The target was a putative tRNA (cytidine(34)-2'-O)-methyltransferase.

Target sequence: MPQIVLVNPQIPPNTGNIARTCAATGTELHLVGPLGFEISDRYLKRAGLDYWPYVKFHYHDSIEVFQSVQKQRGGRCLGFSVRGDFNYINFEFQADDWLLFGSETAGLPAATLSTCDSTLYIPMYEPGVRSLNLSVSVAIGLFECRRQLGYLQ

Starting minibinder sequence: MSLKELILDVYEFMKERYEEKGDEEAAEVVEEMIEEFEEFVEKLREKYKDYEDKEKAEKKMNKEMWIQFFRHKSRFWKYIEELERRRQ

Co-folded model of the target and the binder:
């Protein structure tokens, strides 16, 4: 099962929605700090905590800590970026792939992208729309990966 | 309901689930997380007790509680993975 990695997530409702998706699909969720929370506790209470008991969750204090863990476990780092090299629909996923997504405001840091084994984009029809909501992008990438690997049966 | 209370509710739910499965070792780890989190919150209250801007203090405390929650969850799943490996 591919793993989801959020690098520097900034918006707690997105993280909560992604946690729900990961819980429902049995997908490991990795958070890489620092986290930039603008907190409305009301939204977190509604979106996140009911699903957190079911999430296979890992927290890493920095990208360097995450990269050390990832190198020990193996698998490919696949960075999702609007400037990625491959359309995600044409990429052949593997069961030990790591799907990396960046912050809502800045995406993946350039240094992180440069260390990925491949970079992927989600094609956009309208040039003025530069990216999708983080939780939507994660669901798109995860479910295409799941479709290819036969997890949707 | 406060963030502290919500986080402790998640831990109690986890503890009860592992108790129901008969996994006393995992349930004990969750109990340690509860005790550590309660102590952590008391340290936060002391850290920010003299902060004049109450809204800013609350935001800072909530951020620290979230990070501690994520660290606890990460530690717990690493422990569960190791425990399951030993039981094979």
């Amino acid at each position: 099962m591919p793993q989801i990695v959020l690098v520097n997530p900034q918006i707690p409702p997105n993280t909560g929605n992604i946690a729900r998706t990961c819980a429902a699909t049995g997908t490991e969720l990795h958070l890489v700090g620092p986290l930039g929370f603008e907190i409305s506790d009301r939204y977190l209470k509604r979106a996140g905590l009911d699903y957190w008991p079911y999430v296979k969750f890992h927290y890493h204090d920095s990208i360097e800590v995450f990269q050390s863990v990832q190198k020990q476990r193996g698998g490919r780092c696949l960075g999702f970026s609007v400037r990625g090299d491959f359309n995600y629909i044409n990429f052949e996923f593997q069961a030990d792939d790591w799907l990396l997504f960046g912050s809502e405001t800045a995406g993946l840091p350039a240094a992180t992208l440069s260390t990925c084994d491949s970079t992927l984009y989600i094609p956009m029809y309208e040039p003025g729309v530069r990216s999708l909501n983080l939780s939507v992008s994660v669901a798109i990438g995860l479910f295409e990966c799941r479709r290819q690997l036969g997890y949707l049966q | 309901m406060s963030l502290k209370e919500l986080i402790l509710d998640v831990y109690e739910f986890m503890k009860e689930r592992y108790e129901e499965k008969g996994d006393e070792e995992a349930a004990e780890v969750v109990e340690e997380m509860i005790e550590e989190f309660e102590e952590f919150v008391e340290k936060l209250r002391e850290k920010y007790k003299d902060y004049e801007d109450k809204e800013k203090a609350e935001k800072k405390m909530n951020k620290e509680m979230w990070i501690q929650f994520f660290r606890h969850k990460s530690r717990f799943w690493k422990y569960i993975e190791e425990l399951e490996r030993r039981r094979q």

All structures and binding effects described here were computed rather than measured.

The first variant, F70M in binder helix 3, left predicted affinity about level. The original ring sat among target L31, L35, W52, F57 and Y59. Methionine kept the position hydrophobic, but the complex could not be modelled reliably, so its fit there was uncertain. The starting sequence remained the working design.

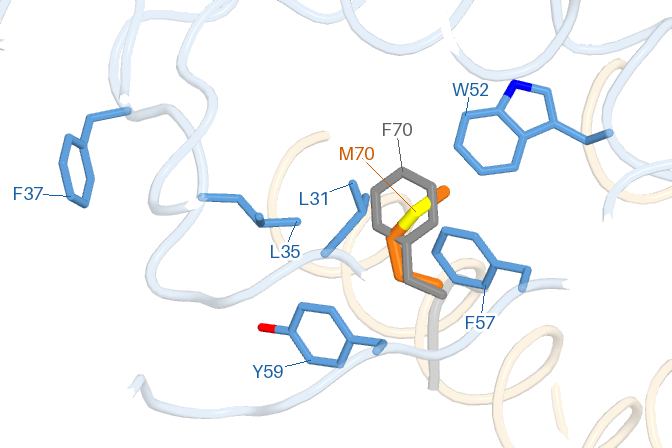
Binder F70M, with the old side chain in gray and the new one in orange, among target L31, L35, F37, W52, F57 and Y59 in blue. Throughout, dashed lines are the polar contacts of just the one model drawn; the discussion ignores those that don't recur across predictions.

F70R with K73L, both in helix 3, came out behind in the prediction. Binder K73 had rested against target F57 and hydrogen-bonded to the backbone of target W52, a bond that a leucine side chain cannot make. Arginine brought a charge to a position surrounded by hydrophobic groups. Either could have hurt, and the variant had no dependable placement on the target.

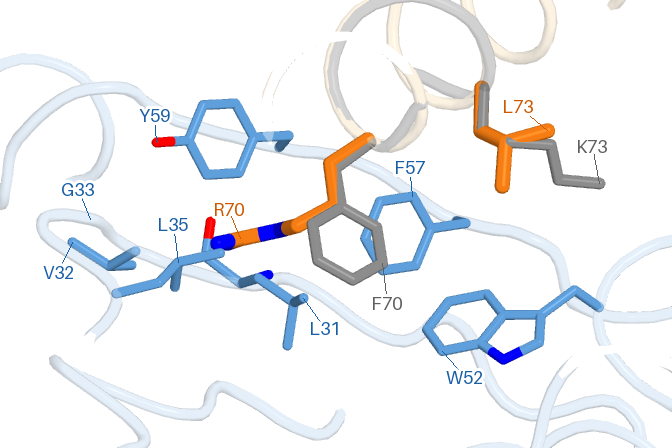
Binder F70R and K73L, laid onto the earlier design's pose, near target L31, L35, W52, F57 and Y59.

With S74A in helix 3, predicted affinity fell. The serine had fitted against target H58 and Y59 and hydrogen-bonded to the Y59 backbone. Alanine differs only in lacking the hydroxyl, which suggested that this bond mattered, although the variant's binding mode was unresolved.

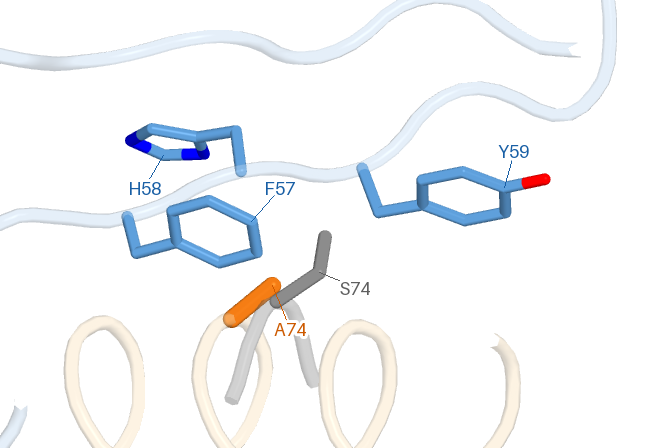
Binder S74A beside target F57, H58 and Y59.

The helix 3 mutations F69L, F70W and E81Q together lowered predicted affinity. Binder F69 had leaned on target W52, and binder E81 had sat near the like charge of target E28. Any relief from removing that charge may have been outweighed by the lost ring at 69 or the bulkier one at 70, but there was no trustworthy model of the new contacts.

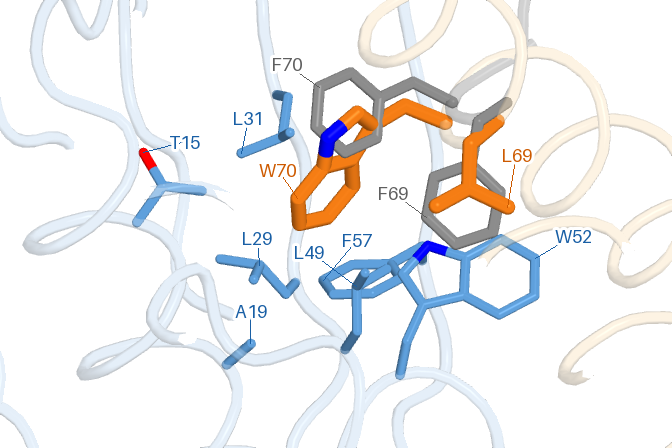
Binder F70W and F69L with target residues including L31, L49, W52 and F57.

F13W in helix 1, paired with F70E, came out behind the working design in the prediction. Binder F13 had lain against target P53 and Y54, and the variant's own arrangement was uncertain. A carboxylate in the hydrophobic site around binder position 70 seemed the likelier problem, though a cost from the larger tryptophan could not be excluded.

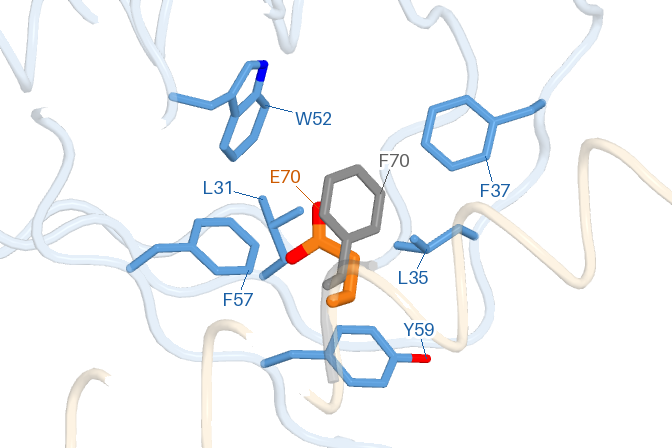
Binder F70E, superimposed on the earlier design's pose, among target L31, L35, F37, W52, F57 and Y59.

N62A and W66I, both in helix 3, raised predicted affinity. Binder N62 had hydrogen-bonded to target D41, which alanine only grazed. At binder position 66, isoleucine kept the contact with target L44 and exchanged target I39 for F37. Further along, binder K73 gained target P53 but lost its bond to the W52 backbone, while binder W77 left target V55 and gained H58. The helix may have settled differently as a whole, and neither mutation could be credited alone. This variant became the working design.

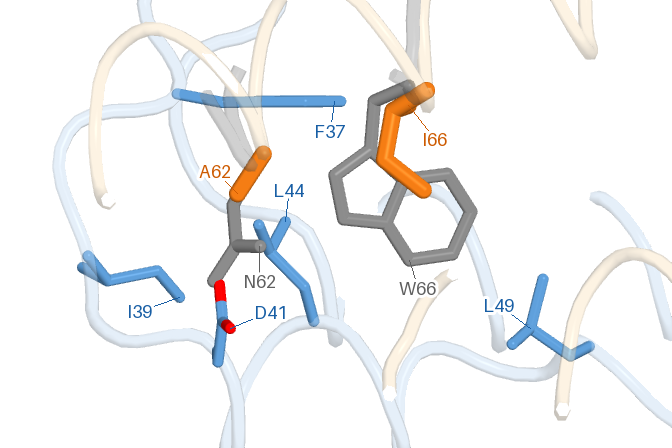
Binder W66I and N62A near target F37, I39, D41, L44 and L49.

A variant combining S2M in the N-terminal loop, R17K in helix 1 and E58I in helix 3 came out far behind in the prediction. Binder S2 had only brushed target K45, and binder E58 had no stable partner. Binder R17, however, had lain against target Y54 and hydrogen-bonded to the P53 backbone. Losing its flat guanidinium group was a plausible cause, unconfirmed because the variant could not be placed with confidence.

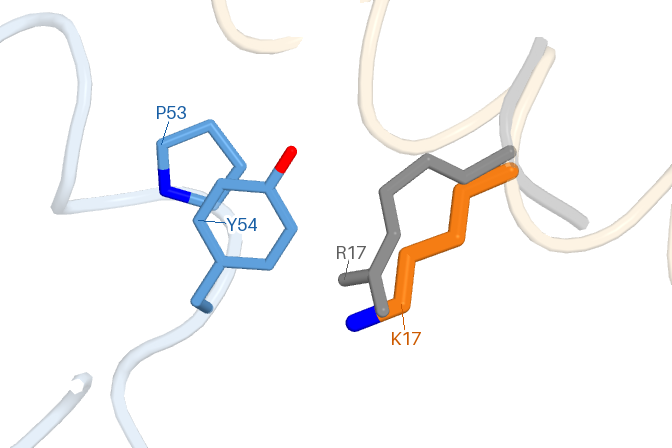
Binder R17K beside target P53 and Y54.

With A62P, K63R and W77F in helix 3, predicted affinity fell sharply, and no clear binding mode emerged. Binder A62 had made little contact, but proline tends to disrupt a helix. Binder K63 had hydrogen-bonded to the backbone of target L35, and binder W77 had covered target K56, F57 and H58. A distorted helix, a disturbed bond or a smaller ring could each have contributed.

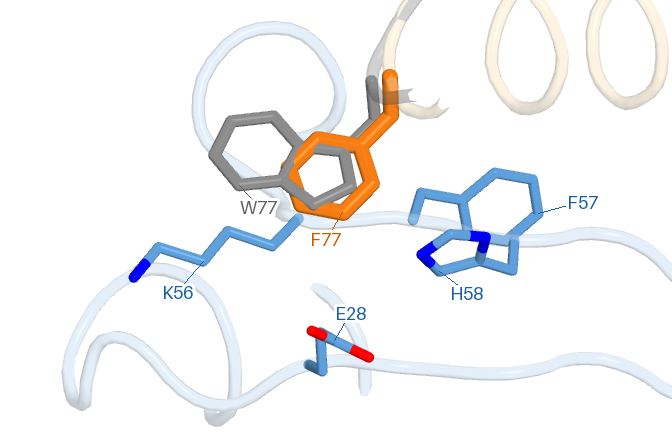
Binder W77F near target E28, K56, F57 and H58.

K73H alone came out ahead in the prediction. In the working design, the lysine had touched target P53 and F57 and hydrogen-bonded to the V55 backbone. Histidine instead bonded to the backbone of target W52 and lay against W52 and F57, while binder W77 regained its packing and backbone bond with target V55 and let go of H58. A compact ring probably suited these aromatic neighbors better than a charged amine did. The mutation was carried forward.

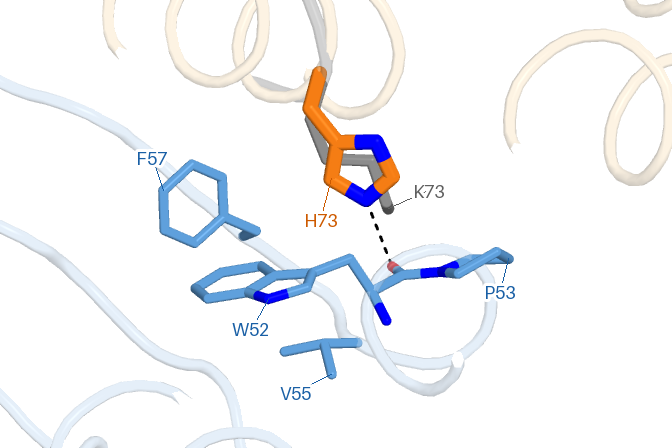
Binder K73H among target W52, P53, V55 and F57.

M1Q at the N-terminus, with Q68K and H73M in helix 3, raised predicted affinity. Binder position 1 scarcely reached target K45 before or after, and position 68 had no lasting contact in either form. Binder M73 stayed against target W52 and F57 without histidine's hydrogen bond. Flexible, nonpolar packing may have been worth more than that bond, though this variant did not separate the mutations. All three entered the working design.

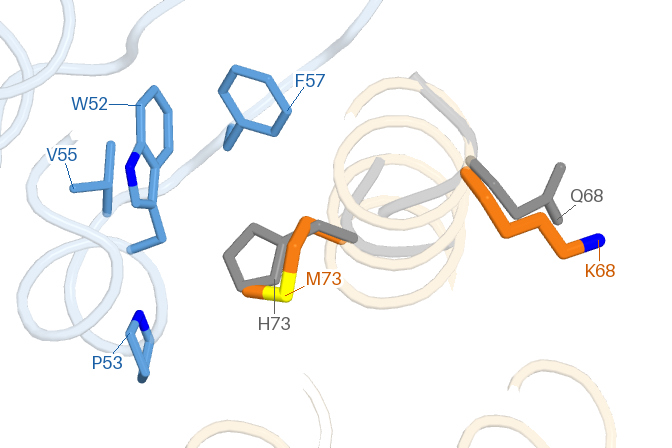
Binder H73M and Q68K, shown with target W52, P53, V55 and F57.

L6E and F13V in helix 1, together with I66W, came out ahead in the prediction. Binder E6 rested on target L49, which the leucine had hardly reached, and binder V13 kept target P53 but gave up Y54. Where binder I66 had touched target F37 and L44, tryptophan spanned target P12, F37, A47 and L49, a different patch from the one it occupied at the start. Elsewhere, binder L3 gained a backbone hydrogen bond to target D41 and binder K59 met target E38, while binder I67 and M73 lost their packing with target Y59 and W52, respectively.

The indole's broad hydrophobic contact may have helped. Still, both its removal and its return had accompanied gains, each time with other mutations, so its own share was unknown. This became the working design.

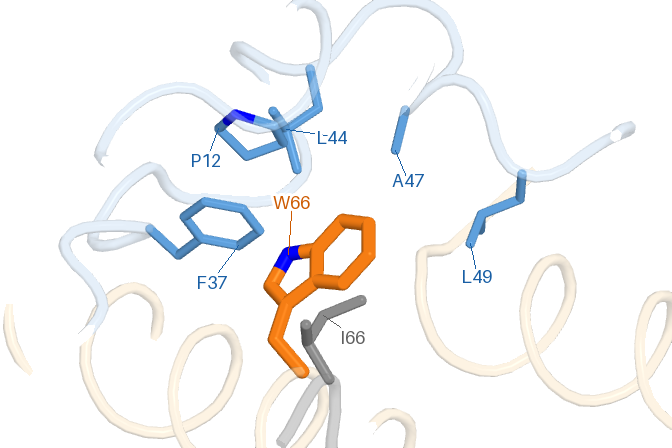
Binder I66W among target P12, F37, L44, A47 and L49.

R71K, M73H and K78N in helix 3 produced a large fall in predicted affinity. Binder K71 preserved the arginine's contact with target Y59 and its salt bridge to D61. Binder H73 kept target F57, added W52 and hydrogen-bonded to the W52 and V55 backbones, and binder N78 bonded to target H58, which the lysine had only skimmed. These local contacts did not explain the fall. Further away, binder L3 lost its bond to target D41, and target E38 lost its packing with binder K59 and its salt bridge with K63, although binder L3 and E6 picked up target K45 and R46.

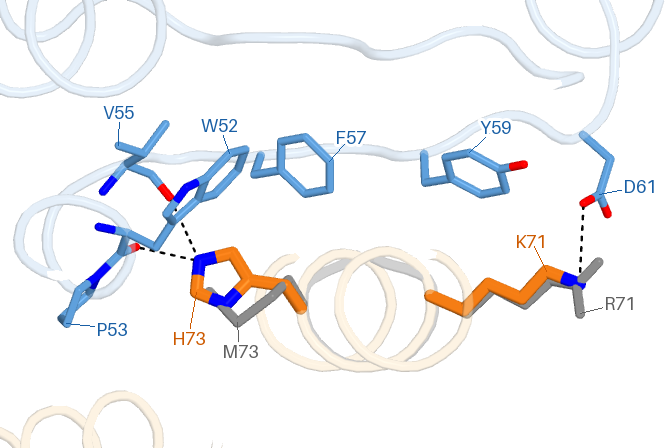
Binder M73H and R71K with target W52, P53, V55, F57, Y59 and D61.

S74I came out far behind in the prediction, with no reliable bound arrangement. Like alanine, isoleucine lacked the hydroxyl for a hydrogen bond to the backbone of target Y59, and it also added branched bulk beside target H58 and Y59. The two results pointed to a need for a small, polar side chain here.

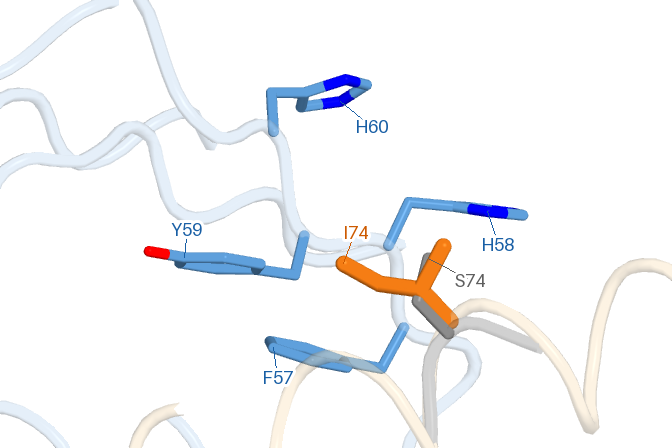
Binder S74I, laid onto the earlier design's pose, beside target F57, H58, Y59 and H60.

With M73H on its own, predicted affinity fell steeply. Methionine had contacted target F57. Histidine kept that contact and added both packing and a backbone hydrogen bond with target W52, while binder Q1 gained a backbone bond to target K45. The contacts therefore did not account for the loss. One possibility was that partly burying a polar ring cost more than its bond repaid, which would also fit histidine's earlier advantage over the charged lysine.

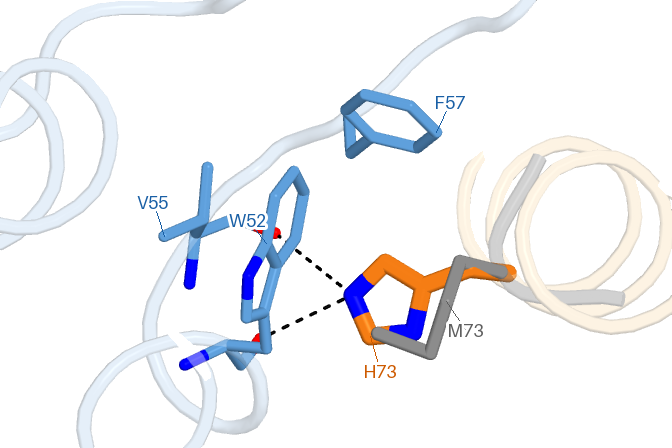
Binder M73H beside target W52, V55 and F57.

K21M in helix 1, with K56E and E81D in helix 3, left predicted affinity essentially unchanged. Binder positions 21 and 56 made no persistent contact before or after. Binder D81 kept the glutamate's salt bridge to target K56, lost its packing there and its hydrogen bond to target H58, and no longer sat close to target E28. Binder E58 gained a salt bridge to target R42, while binder E6 left target L49. These shifts may have cancelled or simply been minor, and the mutations were not kept.

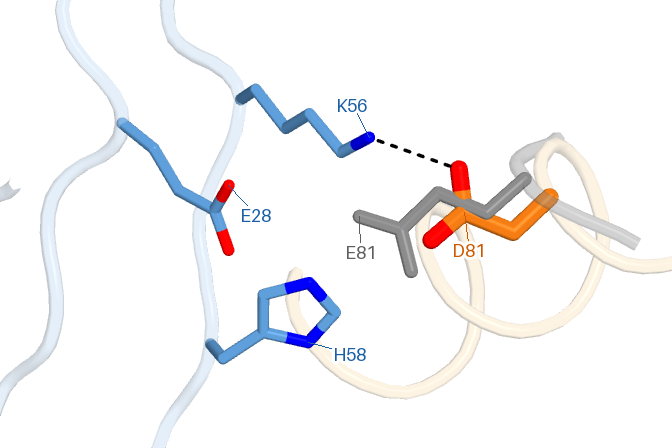
Binder E81D near target E28, K56 and H58.

D23N in a binder loop, combined with M73H and K78N, came out far behind in the prediction. Position 23 had no regular target partner in either form. Binder H73 again hydrogen-bonded to the backbones of target W52 and V55, and binder N78 to target H58. The bond from binder L3 to target D41 was lost, as were the packing of binder K59 and the salt bridge of binder K63 with target E38. Since M73H alone had caused a large fall, it was probably the main cause here too.

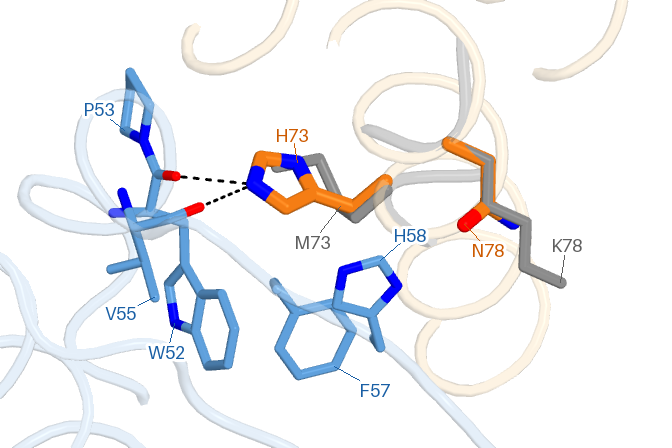
Binder M73H and K78N with target W52, P53, V55, F57 and H58.

K63N, I67W and F70D in helix 3 greatly lowered predicted affinity and left the bound structure in doubt. Binder K63 had bonded to the backbone of target L35 and paired with target E38, while binder I67 had only lightly touched target L35 and Y59. Binder F70 had nestled among target L31, L35, F37, W52, F57 and Y59. A short, charged aspartate seemed especially ill suited to that site, though the lost lysine and the added bulk at 67 could also have mattered.

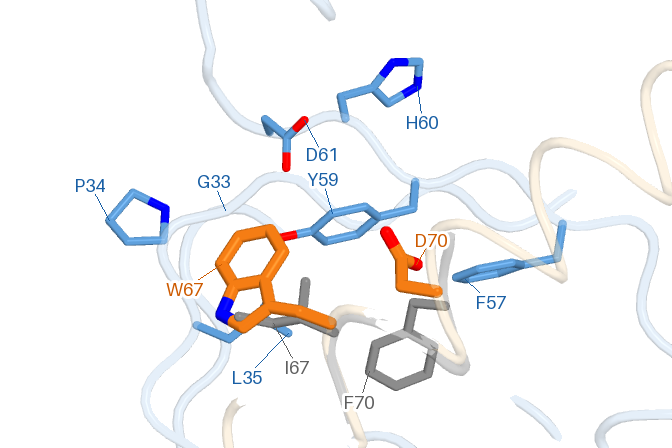
Binder F70D and I67W, superimposed on the earlier design's pose, near target residues including L35, F57, Y59 and D61.

The best design overall was the working design reached with L6E, F13V and I66W. It came out far ahead of the start in the prediction, and its interface was modelled with confidence. Its net mutations were M1Q, L6E, F13V, N62A, Q68K and K73M, with position 66 back at tryptophan.

Final sequence: QSLKEEILDVYEVMKERYEEKGDEEAAEVVEEMIEEFEEFVEKLREKYKDYEDKEKAEKKMAKEMWIKFFRHMSRFWKYIEELERRRQ

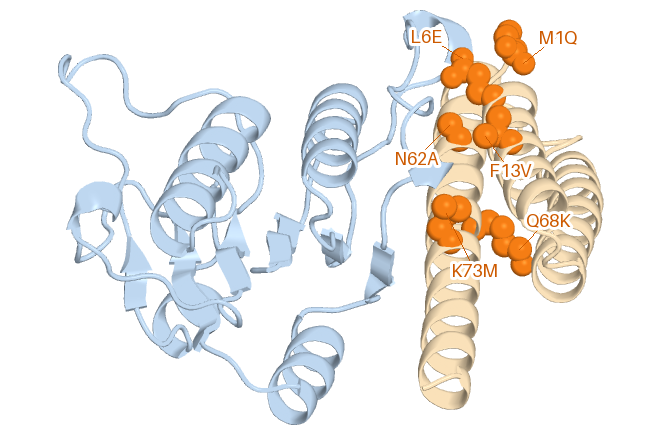
The whole final complex, with the target in pale blue, the binder in pale orange and the side chains that differ from the start as orange spheres.

Taken together, the predictions favored a binder that presented a largely hydrophobic face of helix 3 to this target. At its center, binder F70 sat among the target's leucines and aromatic rings. Methionine there came out level, with an uncertain structure, whereas every variant with a charge or tryptophan at 70 fell behind, always alongside other mutations. The clearest evidence came from single mutations, which favored methionine over histidine and histidine over lysine at binder position 73, beside target F57, and the small, hydrogen-bonding serine at 74.

The favored design also had aromatic side chains at binder positions 66, 69 and 77, against target F37, W52 and K56 respectively, and nonpolar V10, V13 and M14 from binder helix 1 around target P53. At the edges, binder R17 bonded to the target backbone, and binder K63 and R71 paired with target E38 and D61, though none of these positions was tested alone. The predictions argued against charge at binder position 70, against alanine or isoleucine at 74 and, less certainly, against proline within helix 3. They also disfavored trading the nonpolar side chain at 73 for histidine, even when that added hydrogen bonds.